Side-chain replacements in a minibinder against ribonuclease H

The target was ribonuclease H from Acidithiobacillus ferrooxidans, an enzyme that cleaves the RNA strand of RNA–DNA hybrids. The site lay mainly across helices and loops, where aromatic side chains sit among arginines and small polar residues.

Target sequence: MPEKIIELFTDGGCRGNPGIGAWGVWLRLAGQERVLWGFVPETTNNRMELTAALRGLEALKRPSAVRVISDSRYLRDGMTQWLAGWQRRGWRTAGGDAVKNRDIWELLAAVAARHQVQWEWVRGHSGHIENERVDALLNRVMDQYAAGGQAREGEGWL

Starting binder, 89 residues: MKAELKEMVYVFVYDEEDSGKYDVKEVAVKILEKVKNKLSIDDVIEILEEMYEEANEKEKKFVKEVLKVFKEKKEKGNTDLEEILKEIQ

Computed backbone of the complex, before any changes:
């Protein structure tokens, strides 16, 4: 049977949009865990959602079976429905506009291709314990680092 | 197609979240230009309603505004997408 699937519980958020933001990922496999996070002084909600997934996948040291669990429909729909069309159209939307956040989307597409990724969506603030725990981490990160005004990254539950 | 319509609406909604710069009318115009010879008004409404049901709270607000444009036109008997496009431009 398939041995193990790595769980990445990702979240991103921002106070103001744009404004200060944070991203976080809880990596979980067979009772082992890792928590990564970052603070960004000027960003958007969607950039933080993509960054959480990107950094979680980048942290994997070898090709893996992975569930990325997020409350971001932007992330899920982009990765599961829109990416191929964007690449085919030279990074333009179906409506003809330039795809925003192309820089992160290109990195995310490249790293995701190294793994077998299932993109799962959960409704935010709906009692999904793991999603809520990562959301709480984002708030602690922003509370702790907002006054410094500098980007910062770390590990662990603050 | 349905997938392209979903992309168009969601990308506009998500762009508003990041920039605060969207126009419900602009979204409606782009939808109409793409689908006026391919879908009925009922098809557009059905897709938007599906998106509404799947949306988070911020997305629901935006999708509801776009949905309202089409529902109001249908309620008034305007079901020809080309004519609707001319009226809202």
């Amino acid at each position: 049977m398939p041995e193990k699937i790595i769980e990445l519980f990702t979240d991103g958020g921002c106070r103001g949009n744009p404004g200060i933001g944070a991203w976080g990922v809880w990596l979980r496999l067979a009772g082992q865990e890792r928590v990564l996070w970052g603070f960004v002084p000027e960003t958007t909600n969607n950039r933080m959602e993509l960054t959480a997934a990107l950094r979680g996948l980048e942290a994997l040291k070898r090709p893996s079976a992975v569930r990325v669990i997020s409350d971001s429909r932007y992330l899920r729909d982009g990765m599961t429905q829109w990416l191929a069309g964007w690449q085919r159209r030279g990074w333009r939307t179906a409506g003809g506009d330039a795809v925003k956040n192309r820089d992160i989307w290109e990195l995310l597409a490249a790293v995701a291709a190294r793994h077998q990724v299932q993109w799962e969506w959960v409704r935010g603030h709906s009692g999904h314990i793991e999603n809520e725990r990562v959301d709480a981490l984002l708030n602690r990160v922003m509370d702790q680092y907002a006054a410094g005004g500098q980007a910062r990254e770390g590990e662990g539950w603050l | 197609m349905k997938a392209e319509l979903k992309e168009m609406v969601y990308v506009f909604v998500y762009d508003e979240e990041d920039s605060g710069k969207y126009d419900v009318k602009e979204v409606a115009v782009k939808i109409l230009e793409k689908v006026k010879n391919k879908l009925s008004i009922d098809d557009v409404i059905e897709i938007l309603e599906e998106m509404y049901e799947e949306a988070n709270e911020k997305e629901k607000k935006f999708v509801k505004e776009v949905l309202k444009v089409f529902k109001e036109k249908k309620e008034k008997g305007n079901t020809d997408l080309e004519e609707i496009l001319k009226e809202i431009q």

All structures and effects on binding described here were computed, not measured.

The starting binder leaned mostly on its first helix. There, Glu7 engaged the target's Trp82, Trp86, Arg89 and Ala94, while Tyr10, Val11 and Tyr14 gathered around target Trp82, and Asp18 hydrogen-bonded to target Thr44 and Asn46. Each variant was made from the working design, the best sequence up to that point.

With glutamate 4 to tyrosine and lysine 30 to arginine, predicted binding came out weaker than for the starting design. Binder Glu4 had rested against target Ala94, and Lys30, in the second helix, had formed a salt bridge with target Asp97. The variant could not be placed reliably, and neither replacement could be blamed alone.

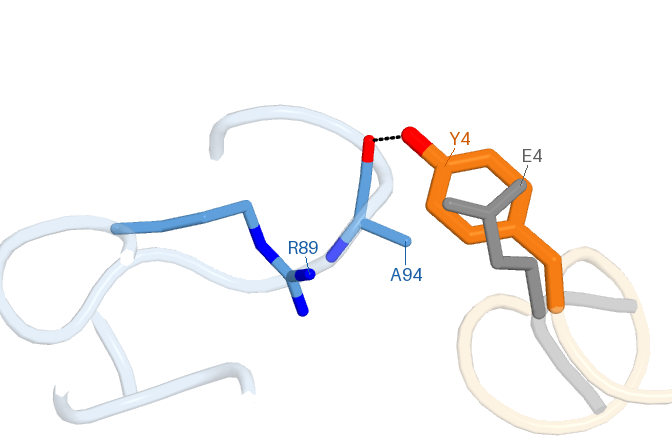
Glutamate 4 to tyrosine near target Arg89 and Ala94, with the old side chain gray, the new one orange and target residues blue. Throughout, dashed lines are the polar contacts of just the one model drawn; the description keeps to bonds found in a majority of the models.

The modelled interface after aspartate 18 to serine was plausibly less stable. The binder's aspartate had hydrogen-bonded to target Thr44 and Asn46, including the latter's backbone. Serine is shorter and uncharged, and probably could not sustain that network, although no dependable structure emerged to show it.

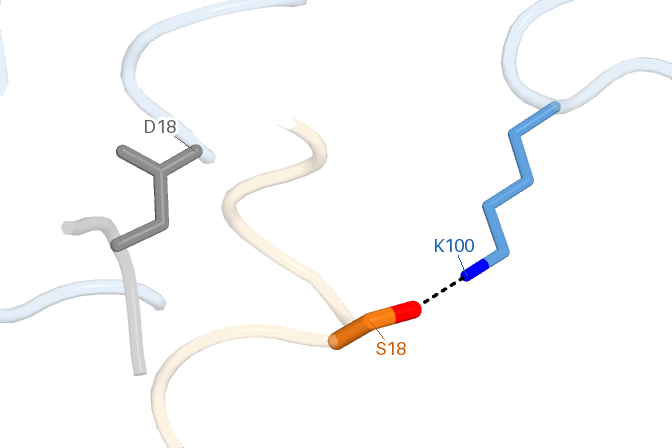
Aspartate 18 to serine, with target Lys100 and the old binder laid onto the new pose.

Carrying glutamate 59 to tyrosine, the predicted complex appeared less stable than the working design. Glu59, in the binder's fourth helix, had only grazed target Arg73, and the variant's placement was uncertain. Losing a negative charge near arginine may have mattered, but so faint a contact explained little.

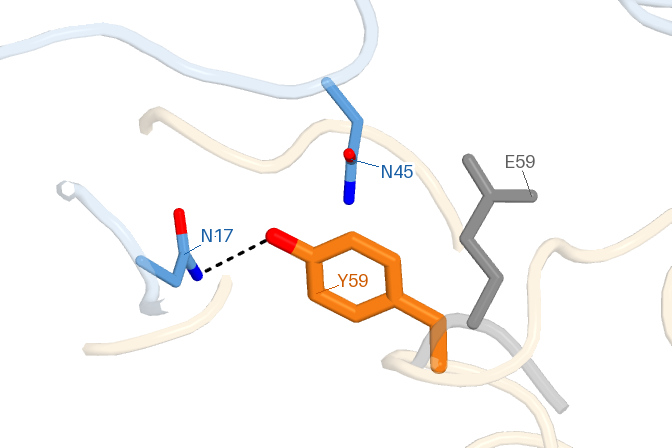
Glutamate 59 to tyrosine, with target Asn17 and Asn45 and the old binder superposed on the new pose.

With tyrosine 10 to leucine and tyrosine 14 to phenylalanine, computed binding came out weaker. Binder Tyr10 had hydrogen-bonded to target Arg73 and touched Trp82, while binder Tyr14 had nestled among target Arg73, Tyr74 and Trp82. Both replacements removed a hydroxyl, and their effects could not be separated in this variant, which had no trustworthy bound arrangement.

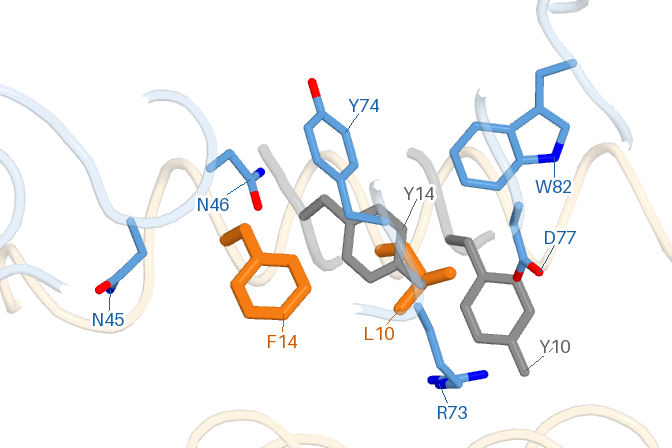
Tyrosine 10 to leucine and tyrosine 14 to phenylalanine, with target Asn45, Asn46, Arg73, Tyr74, Asp77 and Trp82.

The predicted interface after lysine 58 to leucine was plausibly as stable as before. This fourth-helix lysine had brushed target Asn45, whereas leucine made no lasting contact. Elsewhere, binder Tyr14 gained a hydrogen bond to target Asp77 and binder Glu54 lost its salt bridge with target Arg73, changes that may have offset each other.

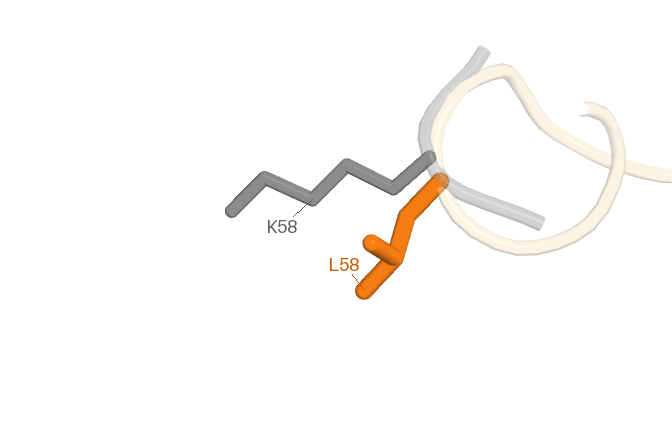
Lysine 58 to leucine, with the old binder superposed on the new pose.

Carrying aspartate 18 to glutamine, the modelled complex appeared less stable than the working design, and its geometry was unresolved. Glutamine can hydrogen-bond, but it is longer and neutral. Together with the serine result, this suggested that polarity alone was not enough beside target Thr44 and Asn46.

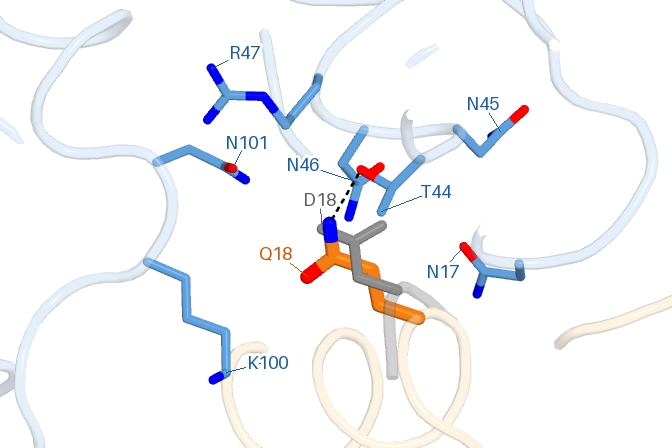
Aspartate 18 to glutamine among target residues including Asn17, Thr44, Asn45, Asn46 and Lys100.

With lysine 58 to threonine, predicted binding came out about equal to the working design's. Threonine settled against target Asn45, which lysine had scarcely reached, but binder Tyr14 lost its packing against target Arg73 and Trp82. Position 58 seemed tolerant of quite different side chains, and lysine stayed.

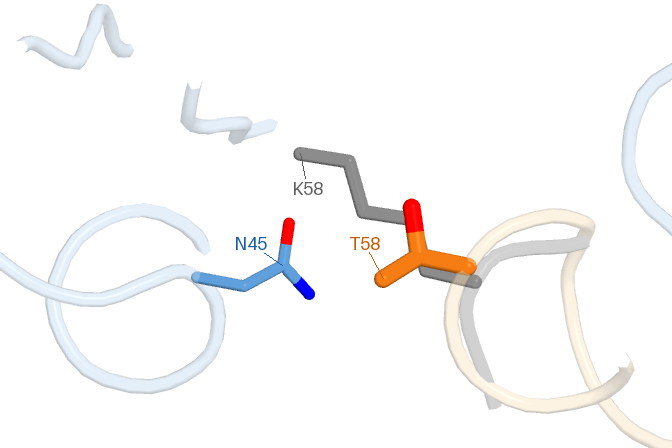
Lysine 58 to threonine beside target Asn45, with the old binder laid onto the new pose.

The computed interface after glutamate 7 to tyrosine was plausibly as stable as before. The glutamate's salt bridge to target Arg89 and hydrogen bonds to Trp86 and Ala94 gave way to ring packing against target Trp82, Trp86 and Thr93, plus a hydrogen bond to the target's Lys100 backbone. The binder shifted, apparently trading polar contacts for aromatic ones without net gain, and glutamate was retained.

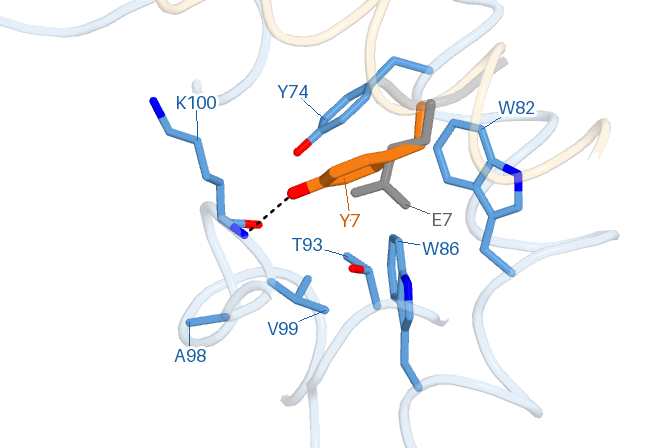
Glutamate 7 to tyrosine near target Trp82, Trp86, Thr93 and Lys100, with the old binder superposed on the new pose.

Carrying glutamate 53 to glutamine, the predicted complex appeared as stable as the working design. Glu53, in the binder's third helix, had no persistent partner, and glutamine bonded to target Arg123 only through its own backbone. Binder Asp15 gained a salt bridge to target Lys100, while binder Asp18 lost packing against target Thr44. The replacement was not kept.

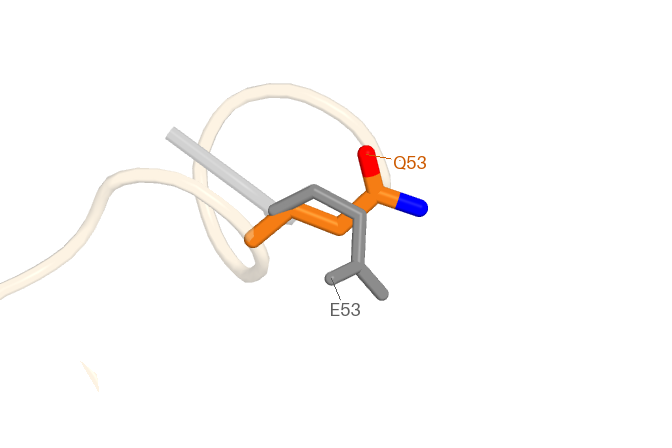
Glutamate 53 to glutamine, with no target residue near enough to draw.

With aspartate 18 to asparagine and glutamate 53 to asparagine, predicted binding came out weaker, and no convincing pose was found. Since binder position 53 had tolerated an amide, suspicion fell on position 18, though this pair did not isolate it. Asparagine nearly matches aspartate in shape, so the hydrogen bonds to target Thr44 and Asn46 may depend on the carboxylate itself.

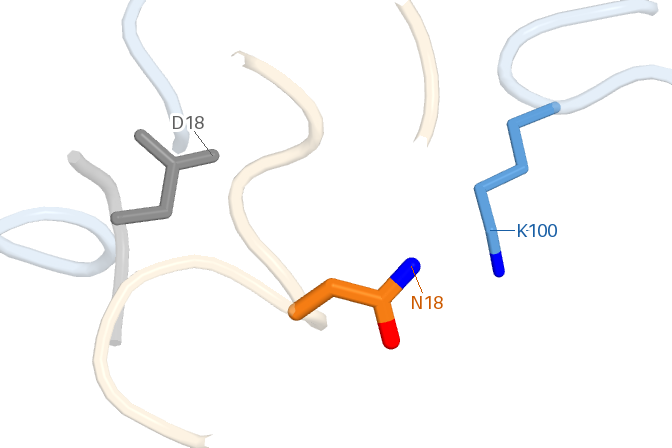
Aspartate 18 to asparagine, with target Lys100 and the old binder laid onto the new pose.

The interface after tyrosine 10 to leucine and glutamate 17 to leucine was predicted to be far more stable, and this variant replaced the start as the working design. Binder Leu10 still lay against target Trp82 but gave up the hydrogen bond to Arg73. Farther along the first helix, Leu17 only skimmed target Asn17, to which the glutamate's backbone had bonded. Binder Tyr14 gained a hydrogen bond to target Asp77, and binder Asp18 added bonds to target Asn17 and the Asn45 backbone, although binder Glu54 lost its links to target Arg73.

Leucine favors helices and suits a tryptophan face, so the pair may have seated the helix better, but neither replacement could take the credit alone. Leu10 had also been in the weaker variant with Phe14, hinting that the binder's Tyr14 hydroxyl mattered.

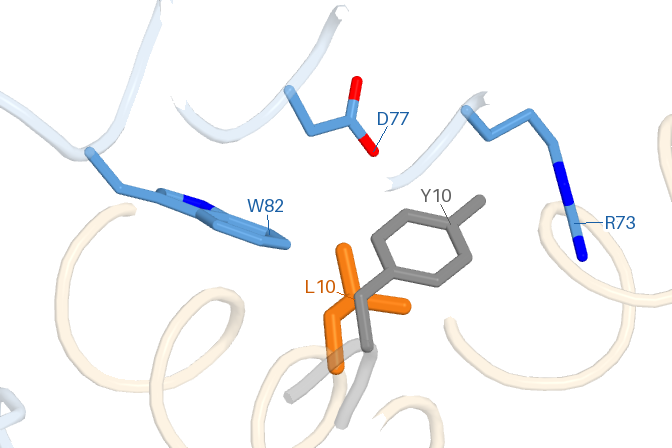
Tyrosine 10 to leucine, with target Arg73, Asp77 and Trp82.

Carrying methionine 51 to glutamine, the modelled complex appeared slightly more stable, and the replacement was carried forward. The backbone of this third-helix methionine had hydrogen-bonded to target Arg73, which glutamine touched only lightly. The small gain may have arisen elsewhere, as binder Ala3 met target Gln81, binder Glu4 paired with target Arg88, and binder Glu7 pressed against target Trp86.

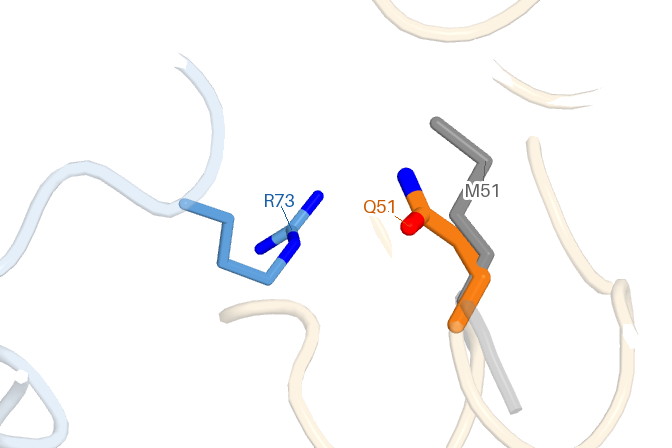
Methionine 51 to glutamine beside target Arg73.

With glutamate 4 to aspartate, computed binding came out about equal, so glutamate stayed. The shorter acid kept the salt bridge to target Arg89 and the contact with Ala94, but no longer reached target Arg88. That bridge therefore seemed dispensable.

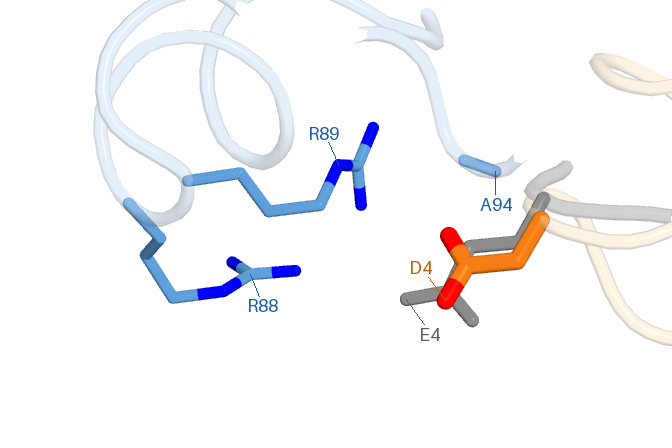
Glutamate 4 to aspartate, with target Arg88, Arg89 and Ala94.

The predicted interface after lysine 34 to threonine was plausibly a little more stable, and the replacement was kept. In the binder's second helix, lysine had hydrogen-bonded to the backbone of target Gly95 and formed a salt bridge with target Asp97. Threonine made only glancing contact with Gly95, so the contacts did not explain the improvement.

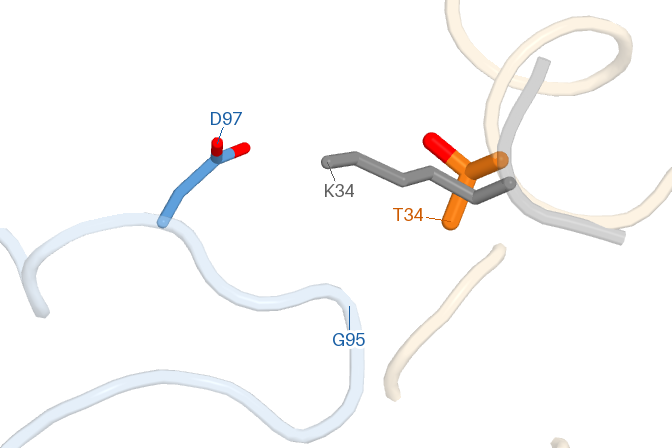
Lysine 34 to threonine, with target Gly95 and Asp97.

The best design overall combined tyrosine 10 to leucine, glutamate 17 to leucine, methionine 51 to glutamine and lysine 34 to threonine. Its interface was modelled with confidence, and its predicted binding ranked far above the start's.

Final binder: MKAELKEMVLVFVYDELDSGKYDVKEVAVKILETVKNKLSIDDVIEILEEQYEEANEKEKKFVKEVLKVFKEKKEKGNTDLEEILKEIQ

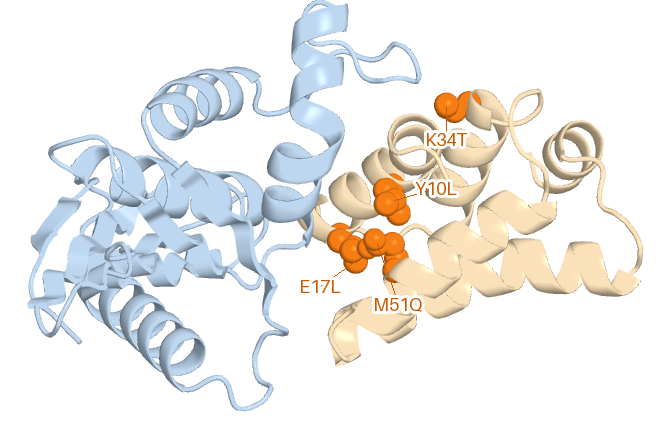
The final complex, with the target pale blue, the binder pale orange and side chains differing from the start as orange spheres.

Against this target, the predictions favored a first helix with aspartate at position 18, hydrogen-bonding to the target's Thr44 to Asn46 stretch, and tyrosine at 14, lying against target Tyr74 and Trp82 and bonding to Asp77. They favored leucines at binder positions 10 and 17 together, the former against target Trp82. Acids at binder positions 4, 7 and 15 complemented target Arg88, Arg89 and Lys100, though position 7 also accepted tyrosine. Beyond that helix, binder Glu54 and Glu59 ended up paired with target Arg76 and Arg73, respectively, and glutamine at 51 and threonine at 34 were mildly preferred. The predictions argued against replacing binder Asp18 or putting tyrosine at 59 and, less certainly, against removing the hydroxyl of binder Tyr14.